# A nanobody against tail tubular protein A

Tyrosine rings, methionines, charged side chains and backbone polar groups lie close together at this site on tail tubular protein A from Negativicutes. A binder has to cover the greasy parts without stranding the polar groups, which give up water when buried. All structures and binding effects described here were predicted by computer, and none was measured.

Target sequence: MLGTLSELDAINIILSSVGNDLVNSLDDEVDVDIANAKNILELTSRNIQRKGWDFNTYRYTMYPDVYTKKILWDNRIIKFSSEDGNTYAKRGNYLYNMSNQTDEYDREVVLTAIMALDFEDLPDCFKSYIAARAAIDFQSRYFGDQQVSQDLQYNMQEAYQDIVQYDMDMGNYNMLNLTNVSSVLERS

Starting nanobody: QVQLVESGGGSAQPGGSLRLSCAVSGSLFLADSLGWFRQAPGKQRELVARIYVNSGSINYADSVKGRFTISRDNGWNTVYLQSNSLKPEDSAVYYCNVKKNEPIRRGDYNYWGQGTQVTVSS

In silico complex, binder last:
């Protein structure tokens, strides 16, 4: 219970940004303010994840169907690059090889992919930042630019520093695991 | 994280059948494959059968093709291995496995059950 921000907690942060009553449940799907808060939380989450962080960057292997030889697209992929030098694109529901002009495959394709995680699966510091950013955006849509958002902006800035530190720590952990690290090699 | 619990092992006579089950719990977010491996005494763990999650494709070891069938329920809560025409060389501890795509800096990850013994008498 302590230490993790729930989706309900995030929605209540957003609702409170405009002085709305807090809710005990998200089950009221016809409540306009709940629906709008859910929507802005989801859009904010996807937008922040789109930048690409260590926690949501995967080496993702996709396998062709045995019969059709086609690779079904995974809609959780936000951005990707290939490891084989080919250029790929989504075409319909399938992965298309632009380089070879085909949607049929004899082997797997490995992508470096930025994947969309559900809010509940995000690292806690990202949940906090996304909720804070969504609250500012919600307040702005509801009232326009208001001075009340100065406290929200400060909280968002602190939360932003936490996610930057989290991402740096994840990178430093991996460099320590890879052997001796040179600052010359890491200057990019 | 993923937890795997095997069941259905036991003794069989040559030519007999056993149906192994693996209860799967935990998140299968970005699971690559689910399957069965086995390890006989003094041997290395070897693949028996595997289902790739995103394509549904199935891979069998040559030694079990035509005799074993891997399957799963619609929700991936249970993975099965129907083991027919059993031979003494099929005797081993059978392990359920989930391989996930992990974040790029940590590589792929394998989850294993505790294993279930299959013994085929001579």
């Amino acid at each position: 219970m302590l230490g993790t921000l729930s989706e309900l907690d995030a929605i209540n942060i957003i609702l409170s940004s405009v002085g709305n009553d807090l809710v005990n449940s998200l089950d009221d799907e016809v409540d306009v303010d709940i629906a709008n808060a859910k929507n802005i939380l989801e859009l904010t989450s996807r937008n922040i994840q789109r930048k690409g962080w260590d926690f949501n960057t995967y080496r993702y292997t996709m396998y062709p169907d045995v019969y059709t030889k086609k690779i079904l697209w995974d809609n959780r992929i936000i951005k990707f690059s290939s490891e084989d030098g080919n250029t790929y694109a989504k075409r319909g529901n399938y992965l298309y090889n632009m380089s070879n002009q085909t949607d049929e495959y004899d082997r797997e394709v490995v992508l470096t992919a930025i994947m969309a995680l559900d809010f509940e699966d995000l690292p806690d510091c990202f949940k906090s930042y996304i909720a804070a950013r969504a609250a500012i955006d919600f307040q702005s849509r509801y009232f326009g630019d208001q001075q009340v958002s100065q406290d929200l902006q400060y909280n968002m800035q602190e939360a932003y520093q936490d996610i930057v530190q989290y991402d740096m720590d994840m990178g430093n952990y991996n460099m320590l695991n890879l052997t001796n690290v040179s600052s010359v090699l890491e200057r990019s | 994280q993923v937890q795997l619990v095997e069941s259905g092992g036991g003794s069989a006579q040559p030519g007999g059948s056993l149906r192994l089950s693996c209860a799967v719990s935990g998140s299968l977010f970005l699971a690559d494959s689910l399957g069965w491996f086995r390890q006989a005494p003094g041997k290395q763990r070897e693949l028996v059968a595997r289902i790739y999650v995103n394509s549904g494709s199935i891979n069998y070891a040559d030694s079990v093709k035509g005799r074993f069938t891997i399957s799963r329920d619609n929700g991936w809560n249970t993975v099965y291995l129907q083991s027919n025409s059993l031979k003494p060389e099929d005797s081993a501890v059978y392990y359920c496995n989930v391989k996930k795509n992990e974040p790029i800096r940590r590589g792929d990850y394998n989850y294993w059950g505790q294993g279930t013994q299959v013994t085929v008498s001579s």

Residues are numbered sequentially along each chain, without an antibody numbering scheme. Each design was built on the best one so far, called the reference, and all substitutions were in the binder.

1. I104F replaced a CDR3 isoleucine that lay against target T57, Y58 and R59 and shared a backbone hydrogen bond with T57. The modelled complex appeared far less stable than the starting one, which remained the reference. No reliable pose emerged, so the new contacts were unknown. A rigid ring may have been too bulky beside this strand.

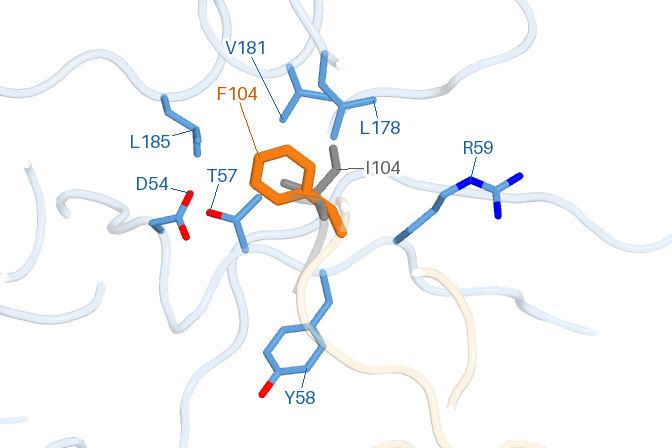
I104F is shown with target T57, Y58 and R59, with the old side chain gray, the new one orange and target residues blue. Only one of the repeated predictions is pictured each time, with dashes for its possible hydrogen bonds; some don't hold up in repeat predictions, and the text doesn't count them.

2. R106K changed a CDR3 arginine that had no consistent target contact. Predicted binding improved, and this design became the reference. The lysine only grazed target M170, while binder P103 gained contact with target F55. A small adjustment of the loop may have helped more than the lysine's own contact.

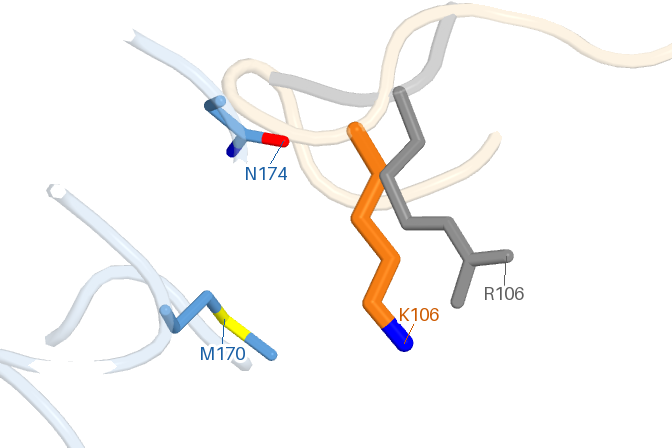
R106K is shown with target M170 and N174.

3. I58P altered a CDR2 residue that also lacked a steady partner. Engagement was predicted to be enhanced, and the proline was carried forward. It just brushed target V66, and binder S57 lost its hydrogen bond to the target P64 backbone. These contacts did not explain the gain, though proline may have usefully stiffened the backbone.

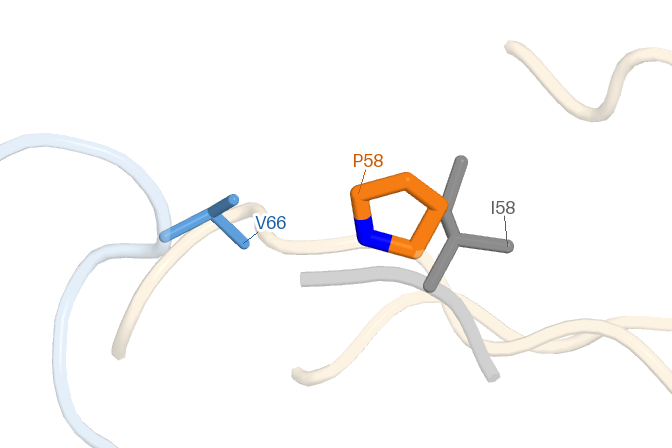
I58P is shown with target V66.

4. P103Y replaced the CDR3 proline resting on target F55 and Y58. The substitution was computed to reduce affinity greatly and was discarded. The complex had no trustworthy pose. A large ring may have crowded the site, or the loop may have missed the proline's constraint.

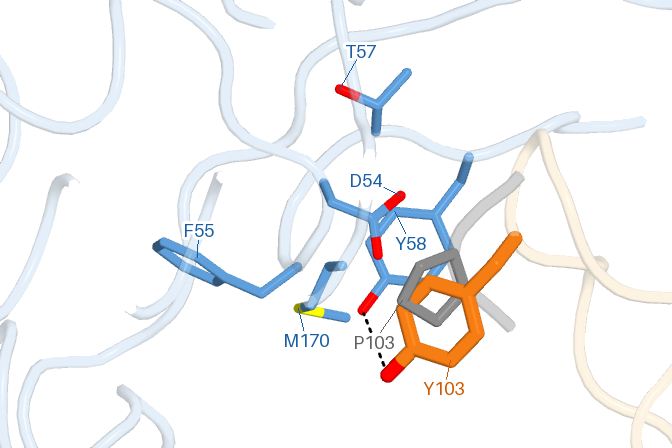
P103Y is shown with target F55, T57 and Y58.

5. I104S returned to the isoleucine lying along target T57, Y58 and R59. This mutant was expected to bind less avidly than the reference, so isoleucine stayed. Serine kept the backbone hydrogen bond to T57 but lost the packing against all three residues. Together with design 1, this suggested a need for nonpolar bulk of moderate size.

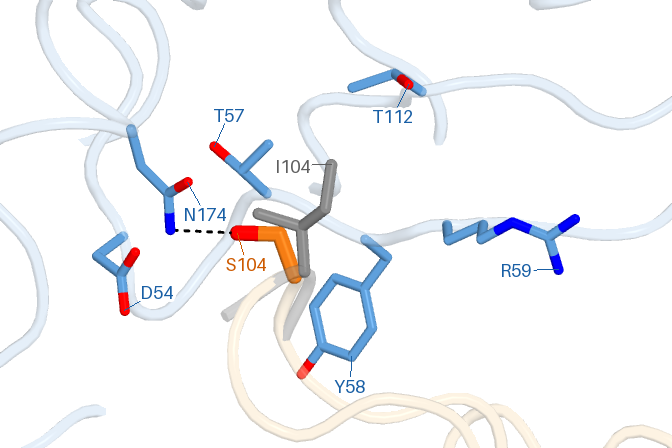
I104S is shown with target T57, Y58 and R59.

6. F29L+L30M changed two CDR1 residues: F29 touched target L117, and L30 touched target Y58, Y60 and M115. Predicted binding went up, and both substitutions entered the reference. L29 kept L117 and also reached target D121, while M30 kept all three partners. Flexible nonpolar chains may have fitted this patch more closely, but neither substitution could be credited alone.

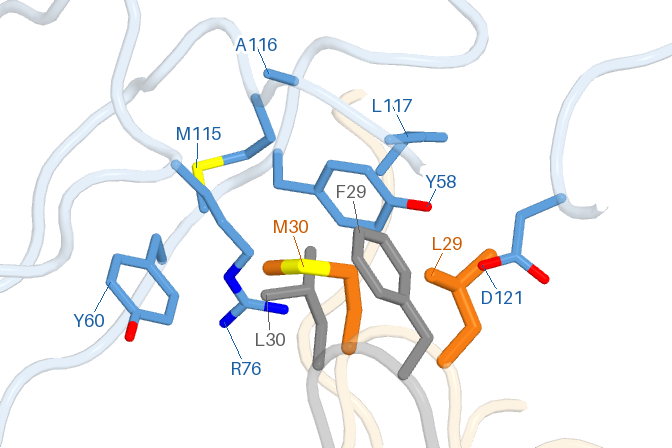
F29L+L30M is shown with target Y58, Y60, M115, L117 and D121.

7. L29H+P103L replaced the leucine against target L117 and D121 and the proline then touching target Y58. The modelled complex looked less stable, and the reference stood. H29 hydrogen-bonded to Y58 and kept L117 but left D121, while L103 lay on target F55 and Y58. Binder R105 lost a hydrogen bond to the target M170 backbone. A disturbed CDR3 was one possible cause, though the histidine could also have been responsible.

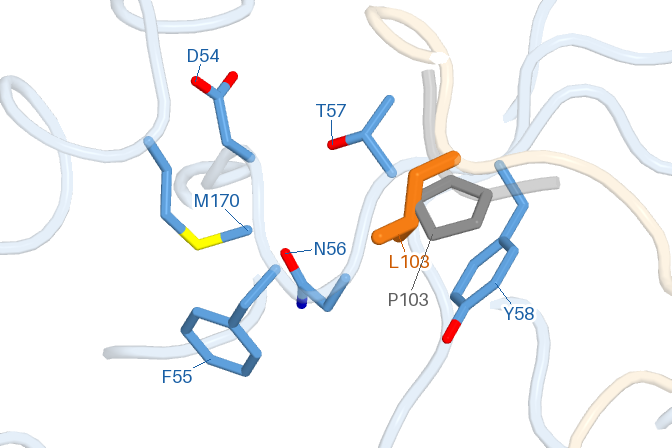
P103L is shown with target F55, Y58 and M170.

8. Y52T removed a CDR2 ring that rested on target Y63. Predicted binding was essentially unchanged, and tyrosine was retained. Threonine still touched Y63, so this contact apparently did not require an aromatic partner.

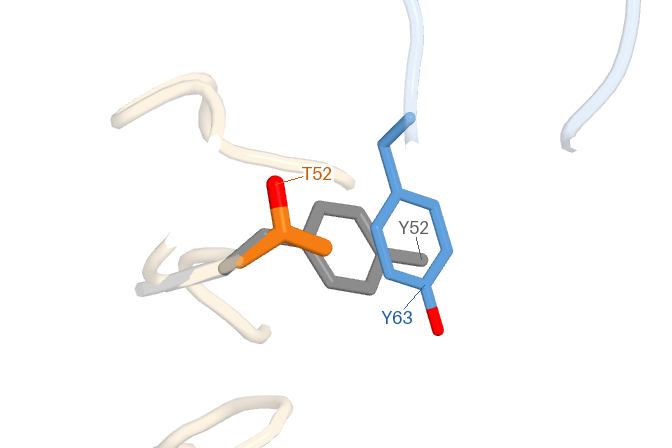
Y52T is shown with target Y63.

9. D32T replaced a CDR1 aspartate that both touched and hydrogen-bonded to target Y63. Engagement was predicted to suffer, and the design was set aside. Threonine kept the contact but lost the bond. Binder S57 gained hydrogen bonds to target D65 and V66, while binder N54 and R105 lost theirs to the backbone of target T61 and M170. The carboxylate was probably the better partner for the tyrosine, since it readily accepts a bond from a hydroxyl.

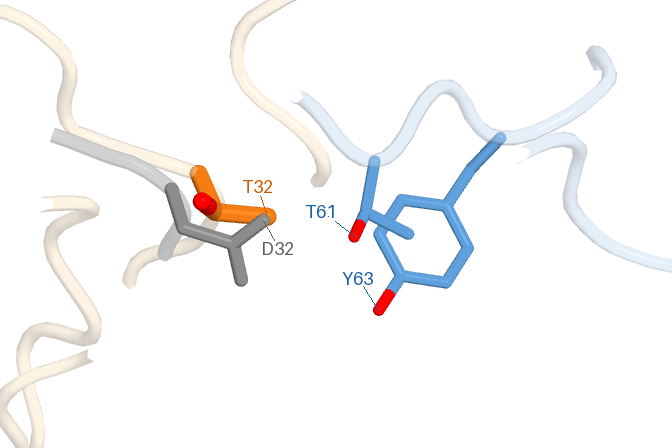
D32T is shown with target T61 and Y63.

10. L29Y put a ring where leucine met target L117 and D121. The substitution was computed to be roughly neutral for affinity, so leucine stayed. Tyrosine lay against target Y58, R76 and L117 and hydrogen-bonded to the target A116 backbone, and binder R105 gained a salt bridge to target D54. The position evidently had room, but the cost of burying polar groups may have offset the added contacts.

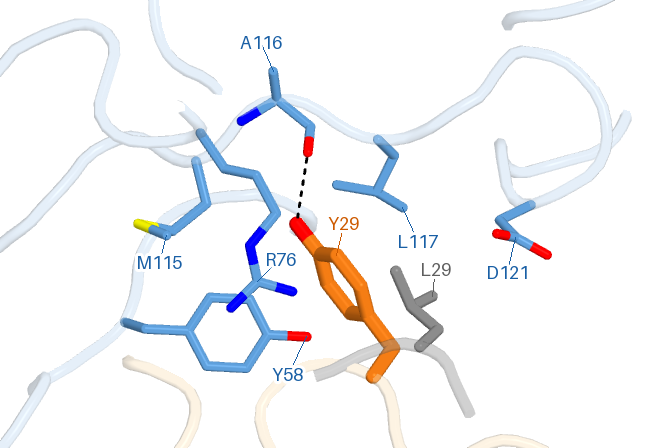
L29Y is shown with target Y58, R76, A116, L117 and D121.

11. L29R+Y52R placed positive charges at the binder's contacts with target L117 and D121 and with target Y63, respectively. The mutant was expected to bind far less avidly than the reference and was dropped. Yet R29 formed a salt bridge with D121 and a hydrogen bond to target Y58, and R52 hydrogen-bonded to Y63. Stripping water from arginine may have cost more than these bonds repaid, although the loss could not be assigned to either position.

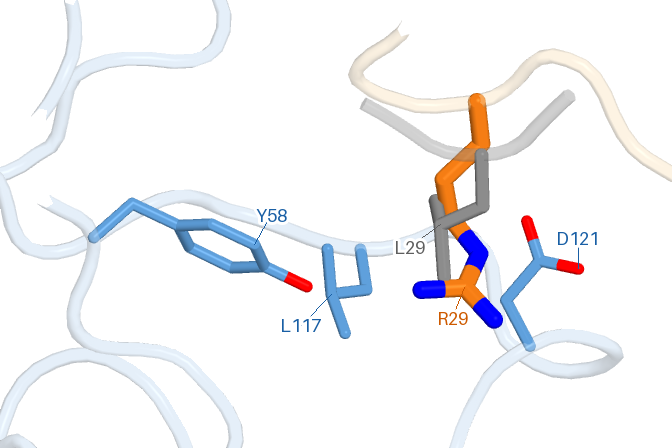
L29R is shown with target Y58, L117 and D121.

12. Y52V again replaced the ring against target Y63. Predicted binding went down, leaving the reference as it was. Valine still touched Y63, while binder N54 traded its hydrogen bond to the target T61 backbone for one to target Y60. Valine resembles the tolerated threonine in shape but lacks the hydroxyl that threonine and tyrosine share, so that polar group may have mattered.

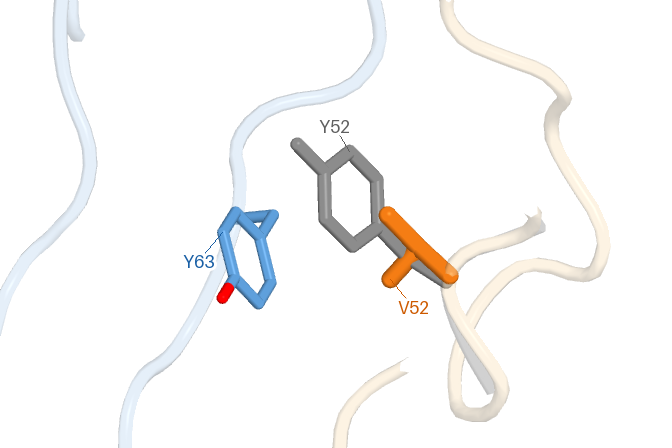
Y52V is shown with target Y63.

13. D32E lengthened the acid hydrogen-bonded to target Y63 by one methylene. The modelled complex appeared more stable and became the reference. Glutamate kept that bond and also touched target T61. Binder N54 lost its bond to the T61 backbone but settled against target M62 and Y63, and binder S57 bonded to the target V66 backbone. The extra reach probably let the carboxylate meet Y63 more comfortably.

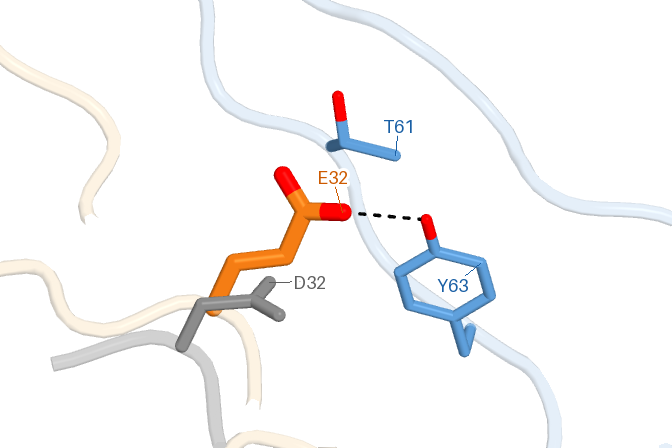
D32E is shown with target T61 and Y63.

14. E102Y+P103N changed a glutamate that scarcely touched target Y58 and R59, along with the proline on target F55 and Y58. Predicted binding improved, and both were kept. Y102 lay against R59 and made a backbone-to-backbone hydrogen bond with it. N103 retained the proline's partners and hydrogen-bonded to the backbone of target D54, F55 and T57. Binder I104 left T57 and R59 for D54. The loop seemed to have found an arrangement that satisfied more target backbone, though neither substitution was tested alone.

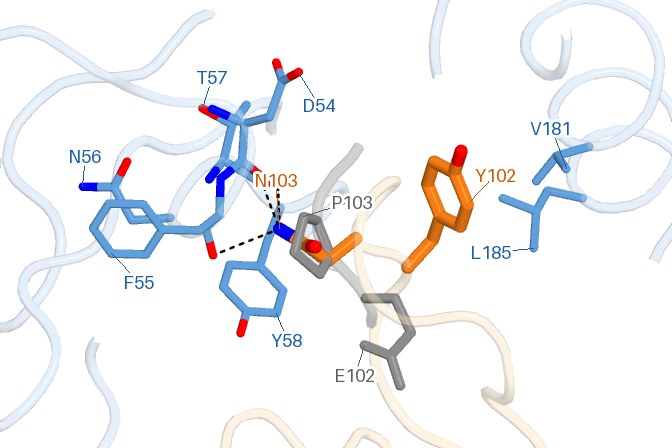
E102Y+P103N is shown with target D54, F55, T57 and Y58.

15. N103F+R105Y replaced that asparagine and an arginine that touched target D54, F55, Y166 and M170 and hydrogen-bonded to Y166. Engagement was predicted to be severely impaired, and neither substitution was kept. F103 still touched target F55 and Y58 but made none of asparagine's hydrogen bonds, and Y105 met only target D54 and N174. Binder N101 and K106 also lost hydrogen bonds. Dismantling this polar network was the likely cause, with each substitution's share unknown.

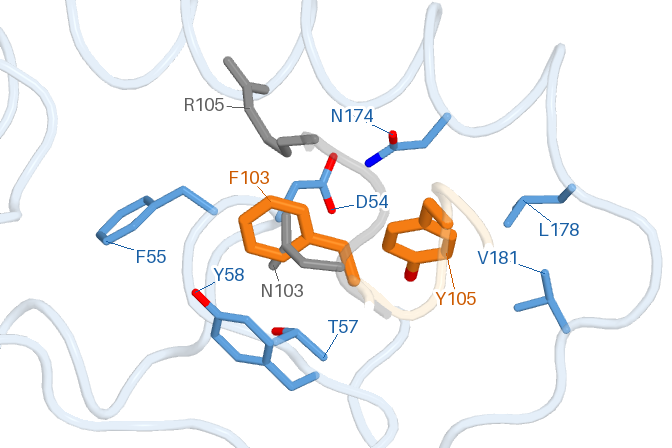
N103F+R105Y is shown with target D54, F55, Y58 and N174, with the old binder laid onto the new pose.

16. L106 took the place of a lysine that now hydrogen-bonded to target Y58, giving K106L. Computed affinity was about the same, so lysine remained. Leucine had no lasting target contact, while binder R105 gained a salt bridge to target D54. Either the lysine's bond was worth little or the salt bridge made up for it.

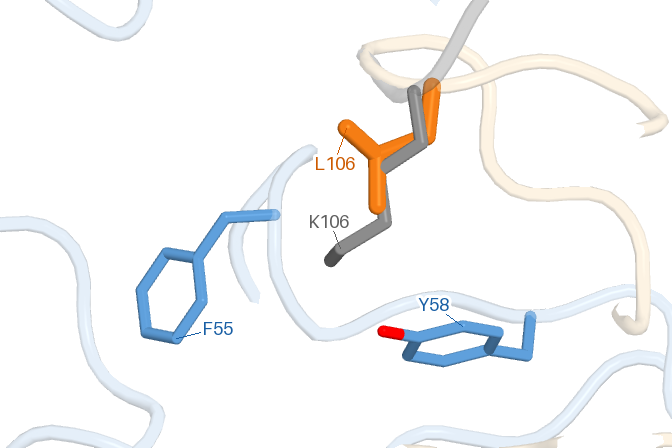
K106L is shown with target F55 and Y58.

Design 14 was the best overall, carrying F29L+L30M+D32E+I58P+E102Y+P103N+R106K. It was predicted to bind far better than the starting nanobody, with a confidently modelled interface.

Final nanobody: QVQLVESGGGSAQPGGSLRLSCAVSGSLLMAESLGWFRQAPGKQRELVARIYVNSGSPNYADSVKGRFTISRDNGWNTVYLQSNSLKPEDSAVYYCNVKKNYNIRKGDYNYWGQGTQVTVSS

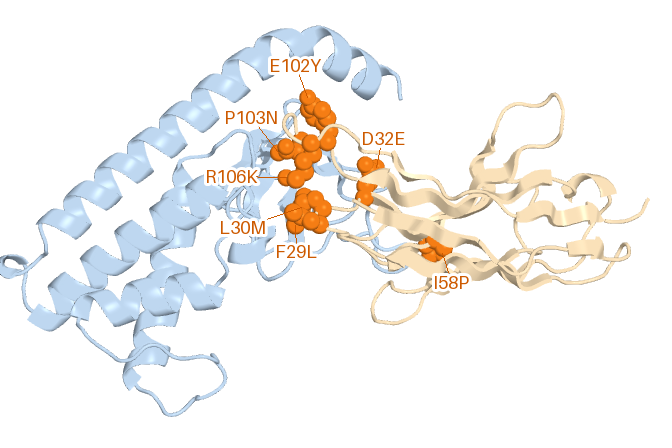
The whole final complex is shown with the target pale blue, the binder pale orange and the side chains that differ from the start as orange spheres.

For this target, the predictions favored a binder that covered the nonpolar patch with CDR1 and hydrogen-bonded to the backbone with CDR3. Leucine or tyrosine at binder 29, beside methionine at 30, suited target Y58, Y60, M115 and L117. Target Y63 was best served by an acid at binder 32, preferably glutamate, and a hydroxyl-bearing residue at 52. In CDR3, the favored set was Y102 against target R59, N103 bonding to the backbone of target D54, F55 and T57, and R105 reaching target Y166. Isoleucine was preferred at binder 104, though alternatives were tried only before the loop rearranged. Proline at binder 58 and lysine or leucine at 106 were favored without needing much direct contact. The predictions argued against aromatic rings at binder 103 or 104, serine at 104, threonine at 32, valine at 52, and arginines at 29 and 52 together.